The target is a DUF4440 domain-containing protein from Sphingomonadales, possibly a single domain of it: MLAEDVVIFESGGVERGRAEYASHHLEADAAFTAAVTRKLVSRTDRMQGDMAWVMSVETVSGTYRTRVINSRLIETVILRRMKGQWRIMHIHWSSATING

The starting design is a 65-residue minibinder: NLEAVKSLVKFLMKKGLFREARQVMQDFIEDFQRKSDDDDDEEDQRKKISALADLAQLDRPFLRQ

Predicted starting complex, target first:
């Protein structure tokens, strides 16, 4: 479902290809994931021909160990339909702390 | 259906079963894309791309920052 030549942007970082993506994302911290709540704030999707893009805003909140987590998460996903199947071509992730 | 799968994924994540949660979501999406080829309309395509965006969010790193 990820394209072989997928490109990920995250806070100034770049990952290219499925292998580099997998090396950075295989071991999501289960304790962090269990400690926080994610809420979708908004999502806009567009399609034109065999291209699509999905733009999402989420918040994540909770307490992990002694850290208070309260952040807005931004995600843009660009997709291409190939042989009747949608594949992710690009993801851009950014985040910012919510001060109150 | 998608909502039931999302609920199961959320439950597995709360249990710390990340790999299983991701696999459940990925398997659903693969079936969804395969089964609905002949019934394609704009609404079904929007559901597919939305589900893929949801899967991407599971992969998002949070903790190494």
């Amino acid at each position: 479902m990820l394209a072989e030549d997928v490109v990920i942007f995250e806070s100034g970082g770049v990952e290219r290809g499925r292998a580099e993506y997998a090396s950075h994302h295989l071991e999501a911290d289960a304790a962090f994931t269990a400690a926080v709540t994610r809420k979708l704030v908004s999502r806009t999707d567009r399609m034109q021909g065999d291209m699509a893009w999905v733009m999402s805003v989420e918040t994540v909140s909770g307490t992990y160990r002694t850290r208070v987590i309260n952040s807005r998460l931004i995600e843009t996903v660009i997709l291409r339909r190939m042989k009747g199947q949608w594949r992710i071509m690009h993801i851009h992730w950014s985040s910012a702390t919510i001060n109150g | 259906n998608l909502e039931a799968v999302k609920s199961l994924v959320k439950f597995l994540m709360k249990k710390g079963l990340f790999r299983e949660a991701r696999q459940v979501m990925q398997d659903f999406i693969e079936d969804f894309q395969r089964k609905s080829d002949d019934d394609d309309d704009e609404e079904d395509q929007r559901k597919k791309i939305s589900a893929l965006a949801d899967l991407a969010q599971l992969d998002r790193p949070f903790l190494r920052q």

The site combines strands, helices and loops of the target. Binder helix 3 lays Ile49 and Leu52 against a hydrophobic patch formed by target Met1, Ala52, Val54, Leu79, Trp86 and Ile88, with target Arg43 and Asp45 offering charges nearby. The binder's C-terminal loop reaches target Phe32, Leu73 and Trp93. None of these binders has been made or tested, and all structures and binding effects are predictions. Each step mutates the best design so far, called the template, and every mutation is in the binder.

The binder bearing N1S+R46H is predicted to perform like the template. Position 1 has no stable contact with the target as either residue. In helix 3, Arg46 forms a salt bridge with target Asp45, while histidine hydrogen-bonds to that aspartate and rests against target Met47, which may be an even trade. The template is unchanged.

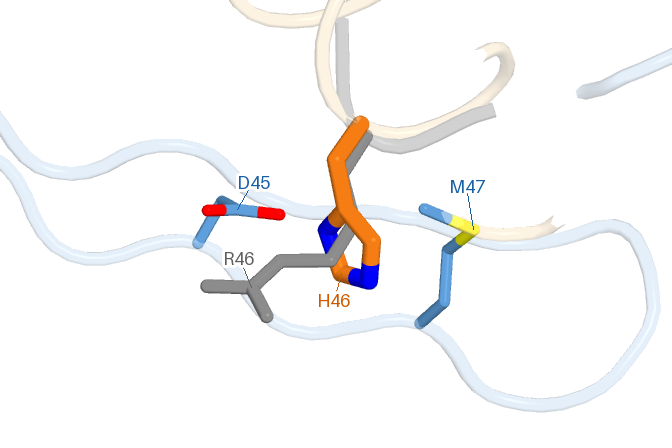
R46H beside target Asp45 and Met47, with the old side chain in gray, the new one in orange and target residues in blue. Only one of the repeated predictions is pictured each time, with dashes for its possible hydrogen bonds; the text goes by what most predictions agree on, which may be fewer bonds.

Relative to the template, Q45F+L63G makes the modelled interaction neither stronger nor weaker. Gln45 in helix 3 hydrogen-bonds to target Arg81 and Trp86. Phenylalanine cannot, but its ring lies against target Met47, Ala52 and Trp86, perhaps in compensation. Glycine at loop position 63 gives up most of the contact with target Asp29 and Phe32. Neither mutation is kept.

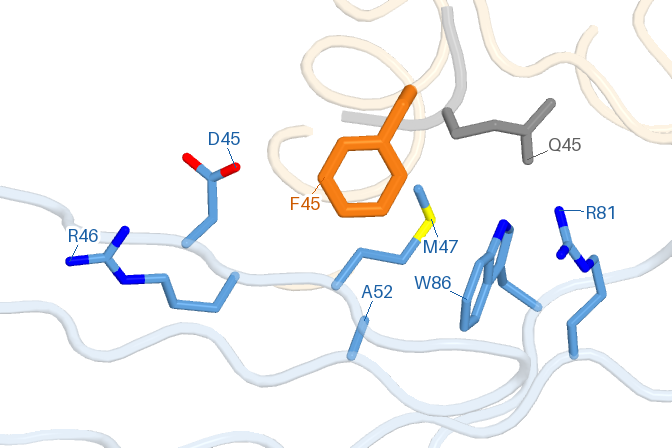
Q45F with target Met47, Ala52, Arg81 and Trp86.

G16A+D54Q gives a worse binder by prediction and is set aside. Loop position 16 only grazes target Ala30, before and after. Asp54 in helix 3 pairs with target Arg43, whereas neutral glutamine merely leans on it, and binder Ser50 loses its hydrogen bond to the same arginine. Weaker polar pairing there is the likely cost.

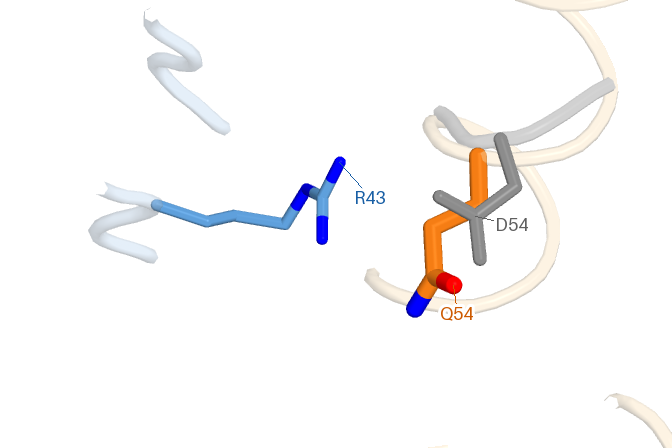
D54Q next to target Arg43.

As far as computed binding goes, D37L+R64V is detrimental, and the template stands. Neither original loop residue holds a steady contact. Leucine adds none, and valine only brushes target Arg67, so the contacts do not explain the decline.

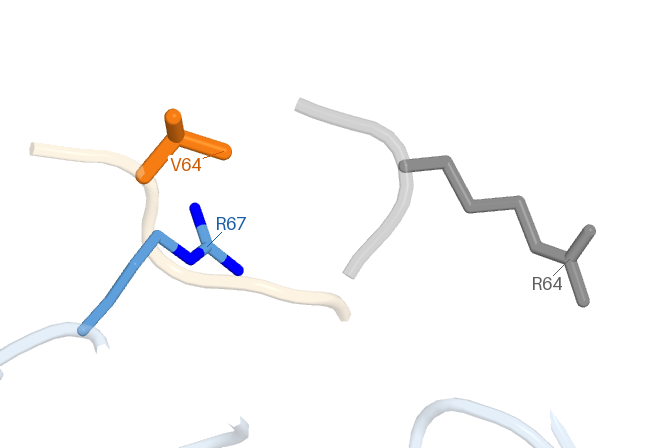
R64V near target Arg67, with the old binder laid onto the new pose.

The Q33I+R46Y variant is expected to bind more weakly than the template and is dropped. Gln33 in helix 2 lies against target Gln85 and Trp86 and hydrogen-bonds to the Trp86 backbone; isoleucine retains only the Gln85 contact. Tyr46 trades the salt bridge with target Asp45 for packing and a hydrogen bond to the backbone of target Met47. Either substitution could be responsible.

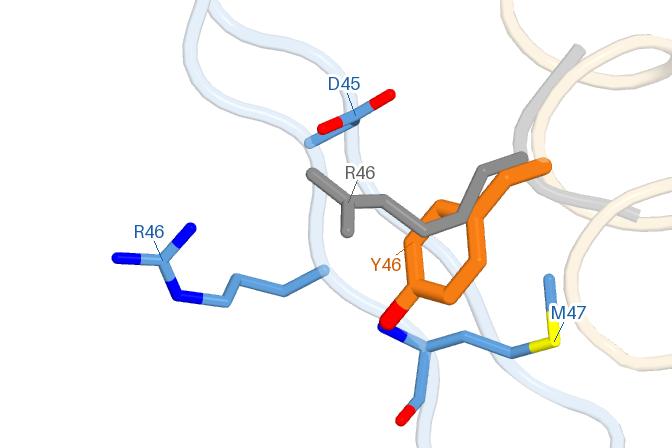
R46Y with target Asp45, Arg46 and Met47.

The predicted effect of Q33E+D59S on binding is negative. Glu33 loses the bond to the target Trp86 backbone, plausibly because a carboxylate, unlike an amide, cannot donate a hydrogen bond. In helix 3, Asp59 bonds to target Tyr21 through its side chain and to His25 through its backbone, while Ser59 here holds Tyr21 by a backbone bond and packing. The pair is discarded.

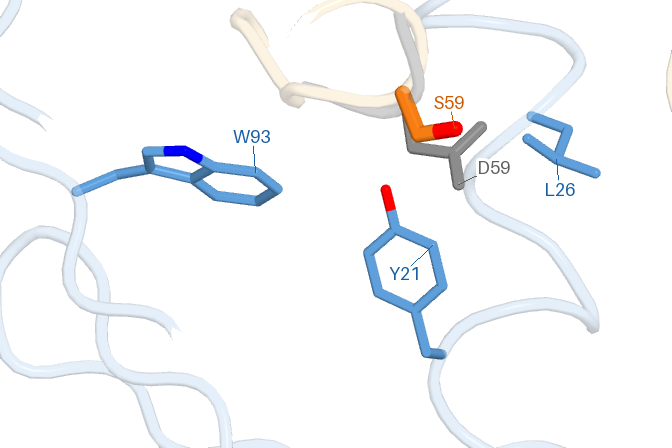
D59S with target Tyr21, Leu26 and Trp93.

The binder bearing Q33L+R64Q underperforms the template in the model and is not retained. Leu33 has no polar group for the target Trp86 backbone and scarcely reaches that residue. Gln64 makes only glancing contact with target Arg67, which points toward position 33 without isolating it.

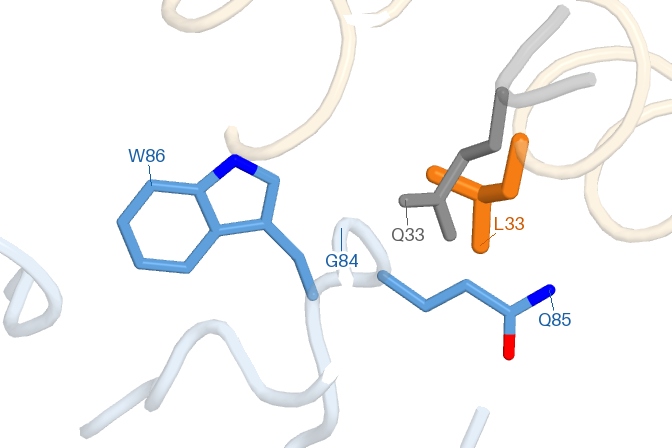
Q33L near target Gly84, Gln85 and Trp86.

Relative to the template, I49L+D59E weakens the predicted interaction. Leu49 still meets target Ala52, Leu79 and Trp86 but misses Val54, suggesting that isoleucine's branching fits the patch better. Glu59 keeps aspartate's charge, yet with its extra carbon it loses the side-chain bond to target Tyr21 and the backbone bond to His25. Both original residues stay.

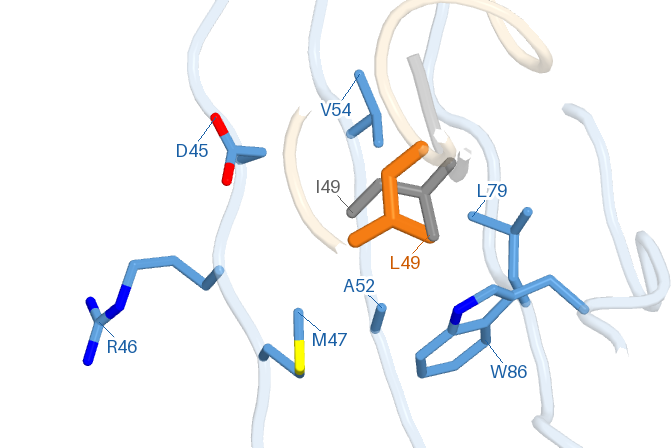
I49L among target Ala52, Val54, Leu79 and Trp86.

K48L+F62A gives a better binder by prediction. Lysine and leucine at helix 3 position 48 both lie against target Trp86, but leucine offers the ring a wholly nonpolar surface. In the loop, alanine surrenders most of Phe62's contact with target Phe32, Arg38 and Leu73. Meanwhile binder Arg60 gains a salt bridge with target Glu10, and binder Gln57 a hydrogen bond to target Arg43, so the smaller residue may let its neighbors resettle. The credit cannot be divided, and the double mutant becomes the template.

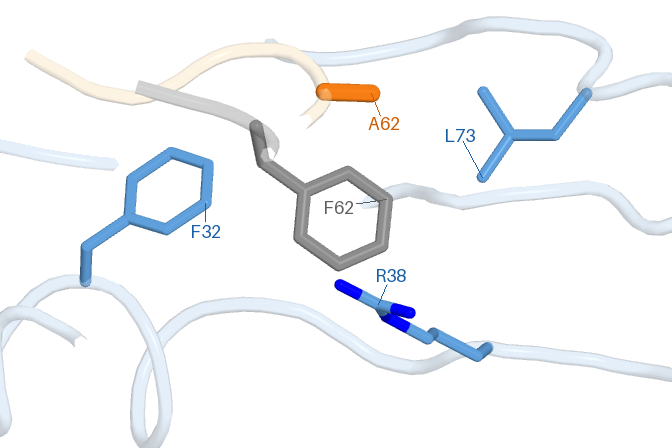
F62A with target Phe32, Arg38 and Leu73.

As far as computed binding goes, K14L+I49E is severely detrimental. The variant cannot be placed on the target reliably, so its contacts are unknown. Leucine removes the helix 1 amine that hydrogen-bonds to target Thr37, and glutamate puts a charge where Ile49 meets the hydrophobic patch. Burying a charge is costly, which makes I49E the likelier cause. The template remains.

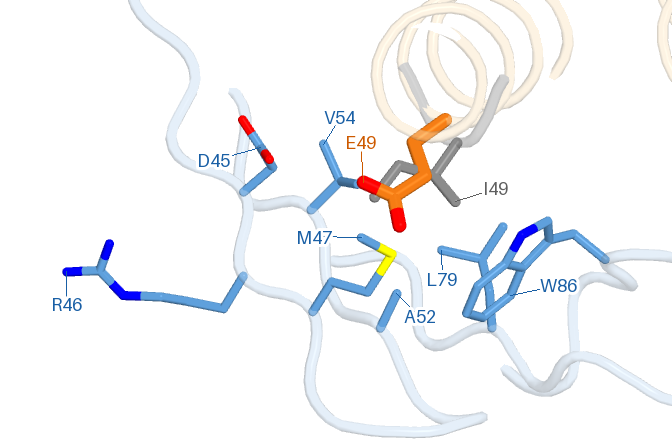
I49E among target Ala52, Val54, Leu79 and Trp86, with the variant laid onto the earlier design's pose.

The L52A+D59H variant is expected to be a far weaker binder than the template and goes no further. Leu52 fills the space among target Met1, Leu79, Trp86 and Ile88; alanine hardly reaches them and probably leaves a cavity. His59 stays beside target Tyr21 but lacks aspartate's side-chain bond to it, along with the contacts to His25 and Trp93.

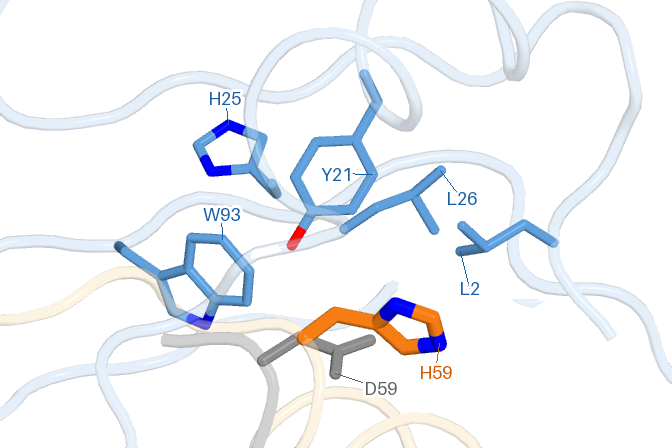
D59H with target Tyr21, His25 and Trp93.

The modelled effect of M13F+L48E on binding is negative. Phe13 in helix 1 rests on target Thr33 as methionine does. Glu48 keeps contact with target Trp86 and even bonds to its backbone, but binder Ile49 slips off target Val54. The result is consistent with a preference for a nonpolar residue at 48, although the bulkier Phe13 may contribute. Neither mutation is adopted.

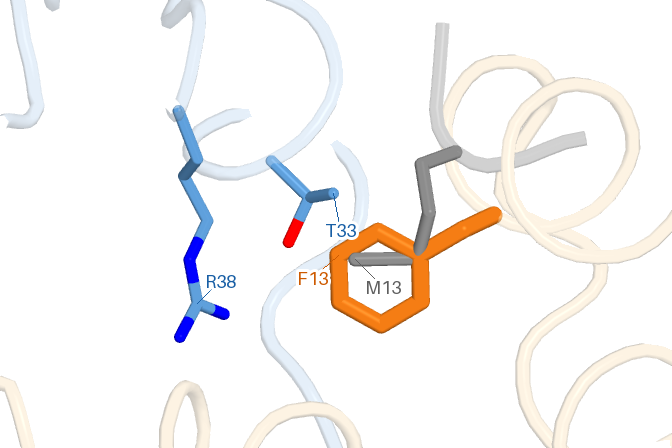
M13F with target Thr33 and Arg38.

The binder bearing Q45L+R46L is predicted to underperform the template, which is retained. Both leucines touch target Met47, but the hydrogen bonds from position 45 to target Arg81 and Trp86 disappear, as does the salt bridge from 46 to target Asp45. Each position has tolerated a replacement before, so the trouble may be that leucine offers too little in return.

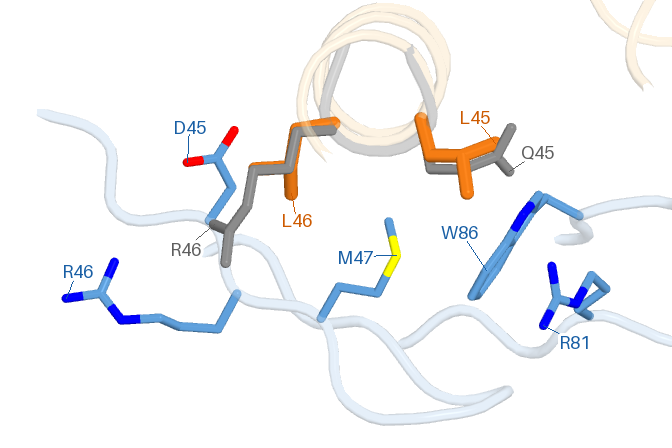
Q45L+R46L with target Asp45, Met47, Arg81 and Trp86.

Relative to the template, L17R+R60W makes the predicted interaction stronger. Loop position 17 has no lasting target contact in either form. Arg60 makes a salt bridge with target Glu10 and hydrogen bonds to Arg38, Ser94 and Ser95. Tryptophan abandons these and spreads its ring over target Val60, Leu73, Trp93 and Ser95. Covering this largely nonpolar surface probably outweighs the lost bonds, though an indirect effect of Arg17 cannot be excluded. Both mutations enter the template.

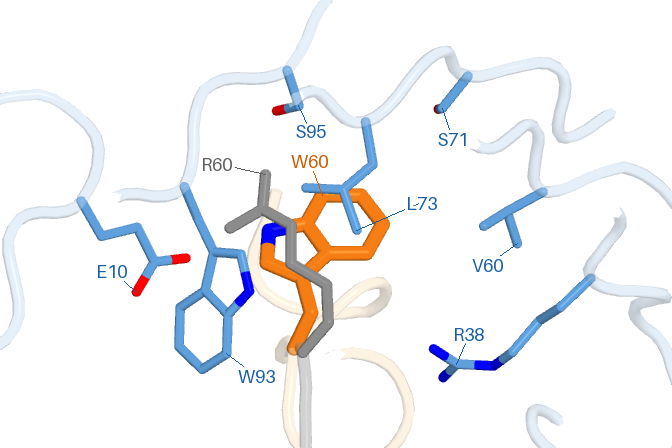
R60W with target Glu10, Val60, Leu73, Trp93 and Ser95.

Q57I+L63A brings essentially no change in computed binding and is not carried forward. Ile57 in helix 3 loses glutamine's side-chain bond to target Glu75, but preserves the backbone bonds to Arg38 and Glu75 and adds packing with Leu73. Ala63 retains target Phe32 while releasing Asp29 and Tyr64. As with glycine earlier, shrinking position 63 seems to cost little.

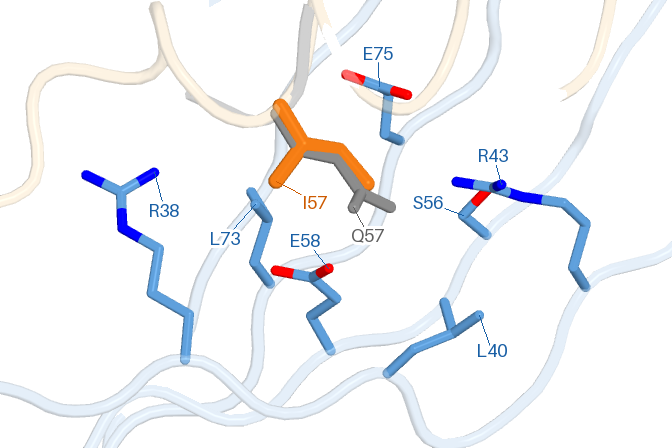
Q57I with target Arg38, Glu58, Leu73 and Glu75.

As far as predicted binding goes, K15L+D37F is neutral, so the template stands. Position 15 in helix 1 just skims target Ala34, and position 37 skims target Gly84, with phenylalanine also brushing Lys83. At this fringe, hydrophobic side chains apparently find little to bury.

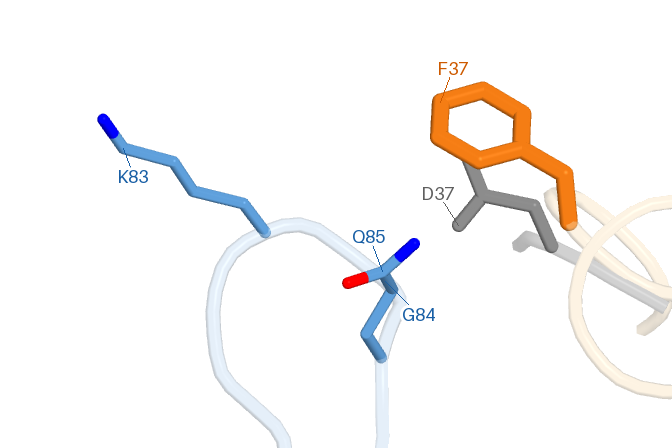
D37F near target Lys83, Gly84 and Gln85.

The Q33K+P61M variant is expected to bind less well than the template and is set aside. Lys33 touches target Gln85 but loses Trp86, showing that carrying a hydrogen-bond donor is not enough. Pro61 sits against target Glu10, His25 and Trp93, whereas methionine turns toward Phe32, Thr33, Val36 and Arg38. Binder Trp60 also leaves target Ser95, so proline's rigidity may help shape the loop.

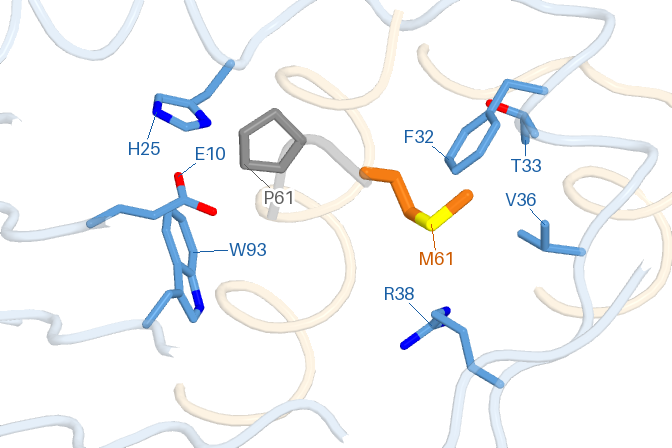
P61M with target Glu10, His25, Phe32, Thr33, Val36, Arg38 and Trp93.

The computed effect of Q33G+Q45K on binding is strongly negative. Gly33 makes no stable contact and may also loosen helix 2. Lys45 keeps target Met47 but loses the bonds to Arg81 and Trp86, and its positive charge is probably unwelcome near that arginine. Both glutamine links to target Trp86 are thus removed at once, and the pair is discarded.

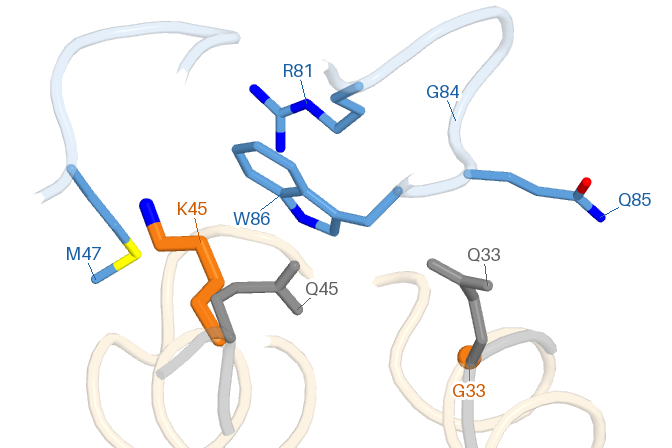
Q33G+Q45K with target Met47, Arg81, Gln85 and Trp86.

The binder bearing L52F+D59S is predicted to fall short of the template and is not kept. Phe52 meets the same target residues as leucine, namely Met1, Leu79, Trp86 and Ile88, though perhaps with a poorer fit. This time Ser59 preserves the hydrogen bonds to target Tyr21 and His25 but packs less against them. Lost hydrogen bonds therefore cannot account for every decline involving position 59, and the cause here is uncertain.

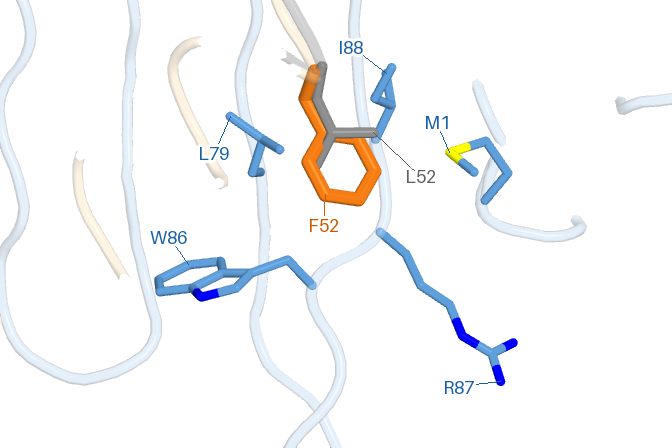
L52F among target Met1, Leu79, Trp86 and Ile88.

The best design overall carries L17R+K48L+R60W+F62A. It has a confidently modelled interface and is predicted to bind far better than the starting design: NLEAVKSLVKFLMKKGRFREARQVMQDFIEDFQRKSDDDDDEEDQRKLISALADLAQLDWPALRQ

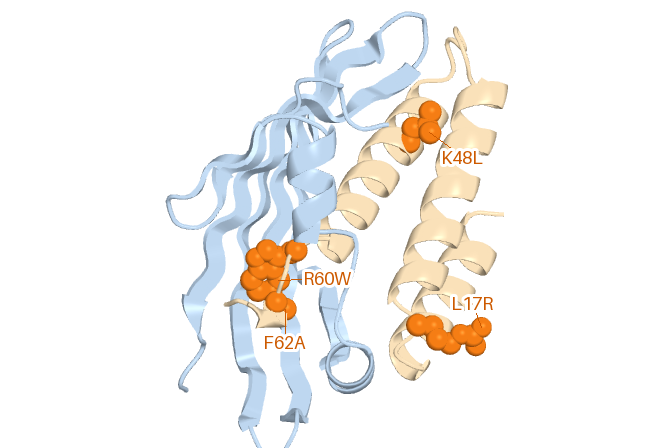
The final complex, with the target in pale blue, the binder in pale orange and the side chains that differ from the start as orange spheres.

The predictions favor a binder that covers two hydrophobic areas of this target. Around target Leu79 and Trp86, they favor closely fitted aliphatic side chains: isoleucine at binder position 49 and leucine at 48 and 52. Over target Val60, Leu73 and Trp93, they favor tryptophan at 60, followed by proline at 61 and a small residue at 62. Because the mutations come in pairs, each individual preference is an inference.

Around these areas, the favored polar residues are binder Gln33 for the target Trp86 backbone, Asp54 for target Arg43 and Asp59 for target Tyr21. Every variant that replaces Gln33 or Asp59 is predicted to bind worse. Binder Gln45 and Arg46 suit target Arg81 and Asp45, although phenylalanine at 45 and histidine at 46 appear tolerable, and positions 57 and 63 also allow some freedom. The predictions argue against a charge at 49, a much smaller or larger residue at 52, glutamate at 48 and lysine at 45, and they show no reward for hydrophobic residues at peripheral positions such as 15 and 37.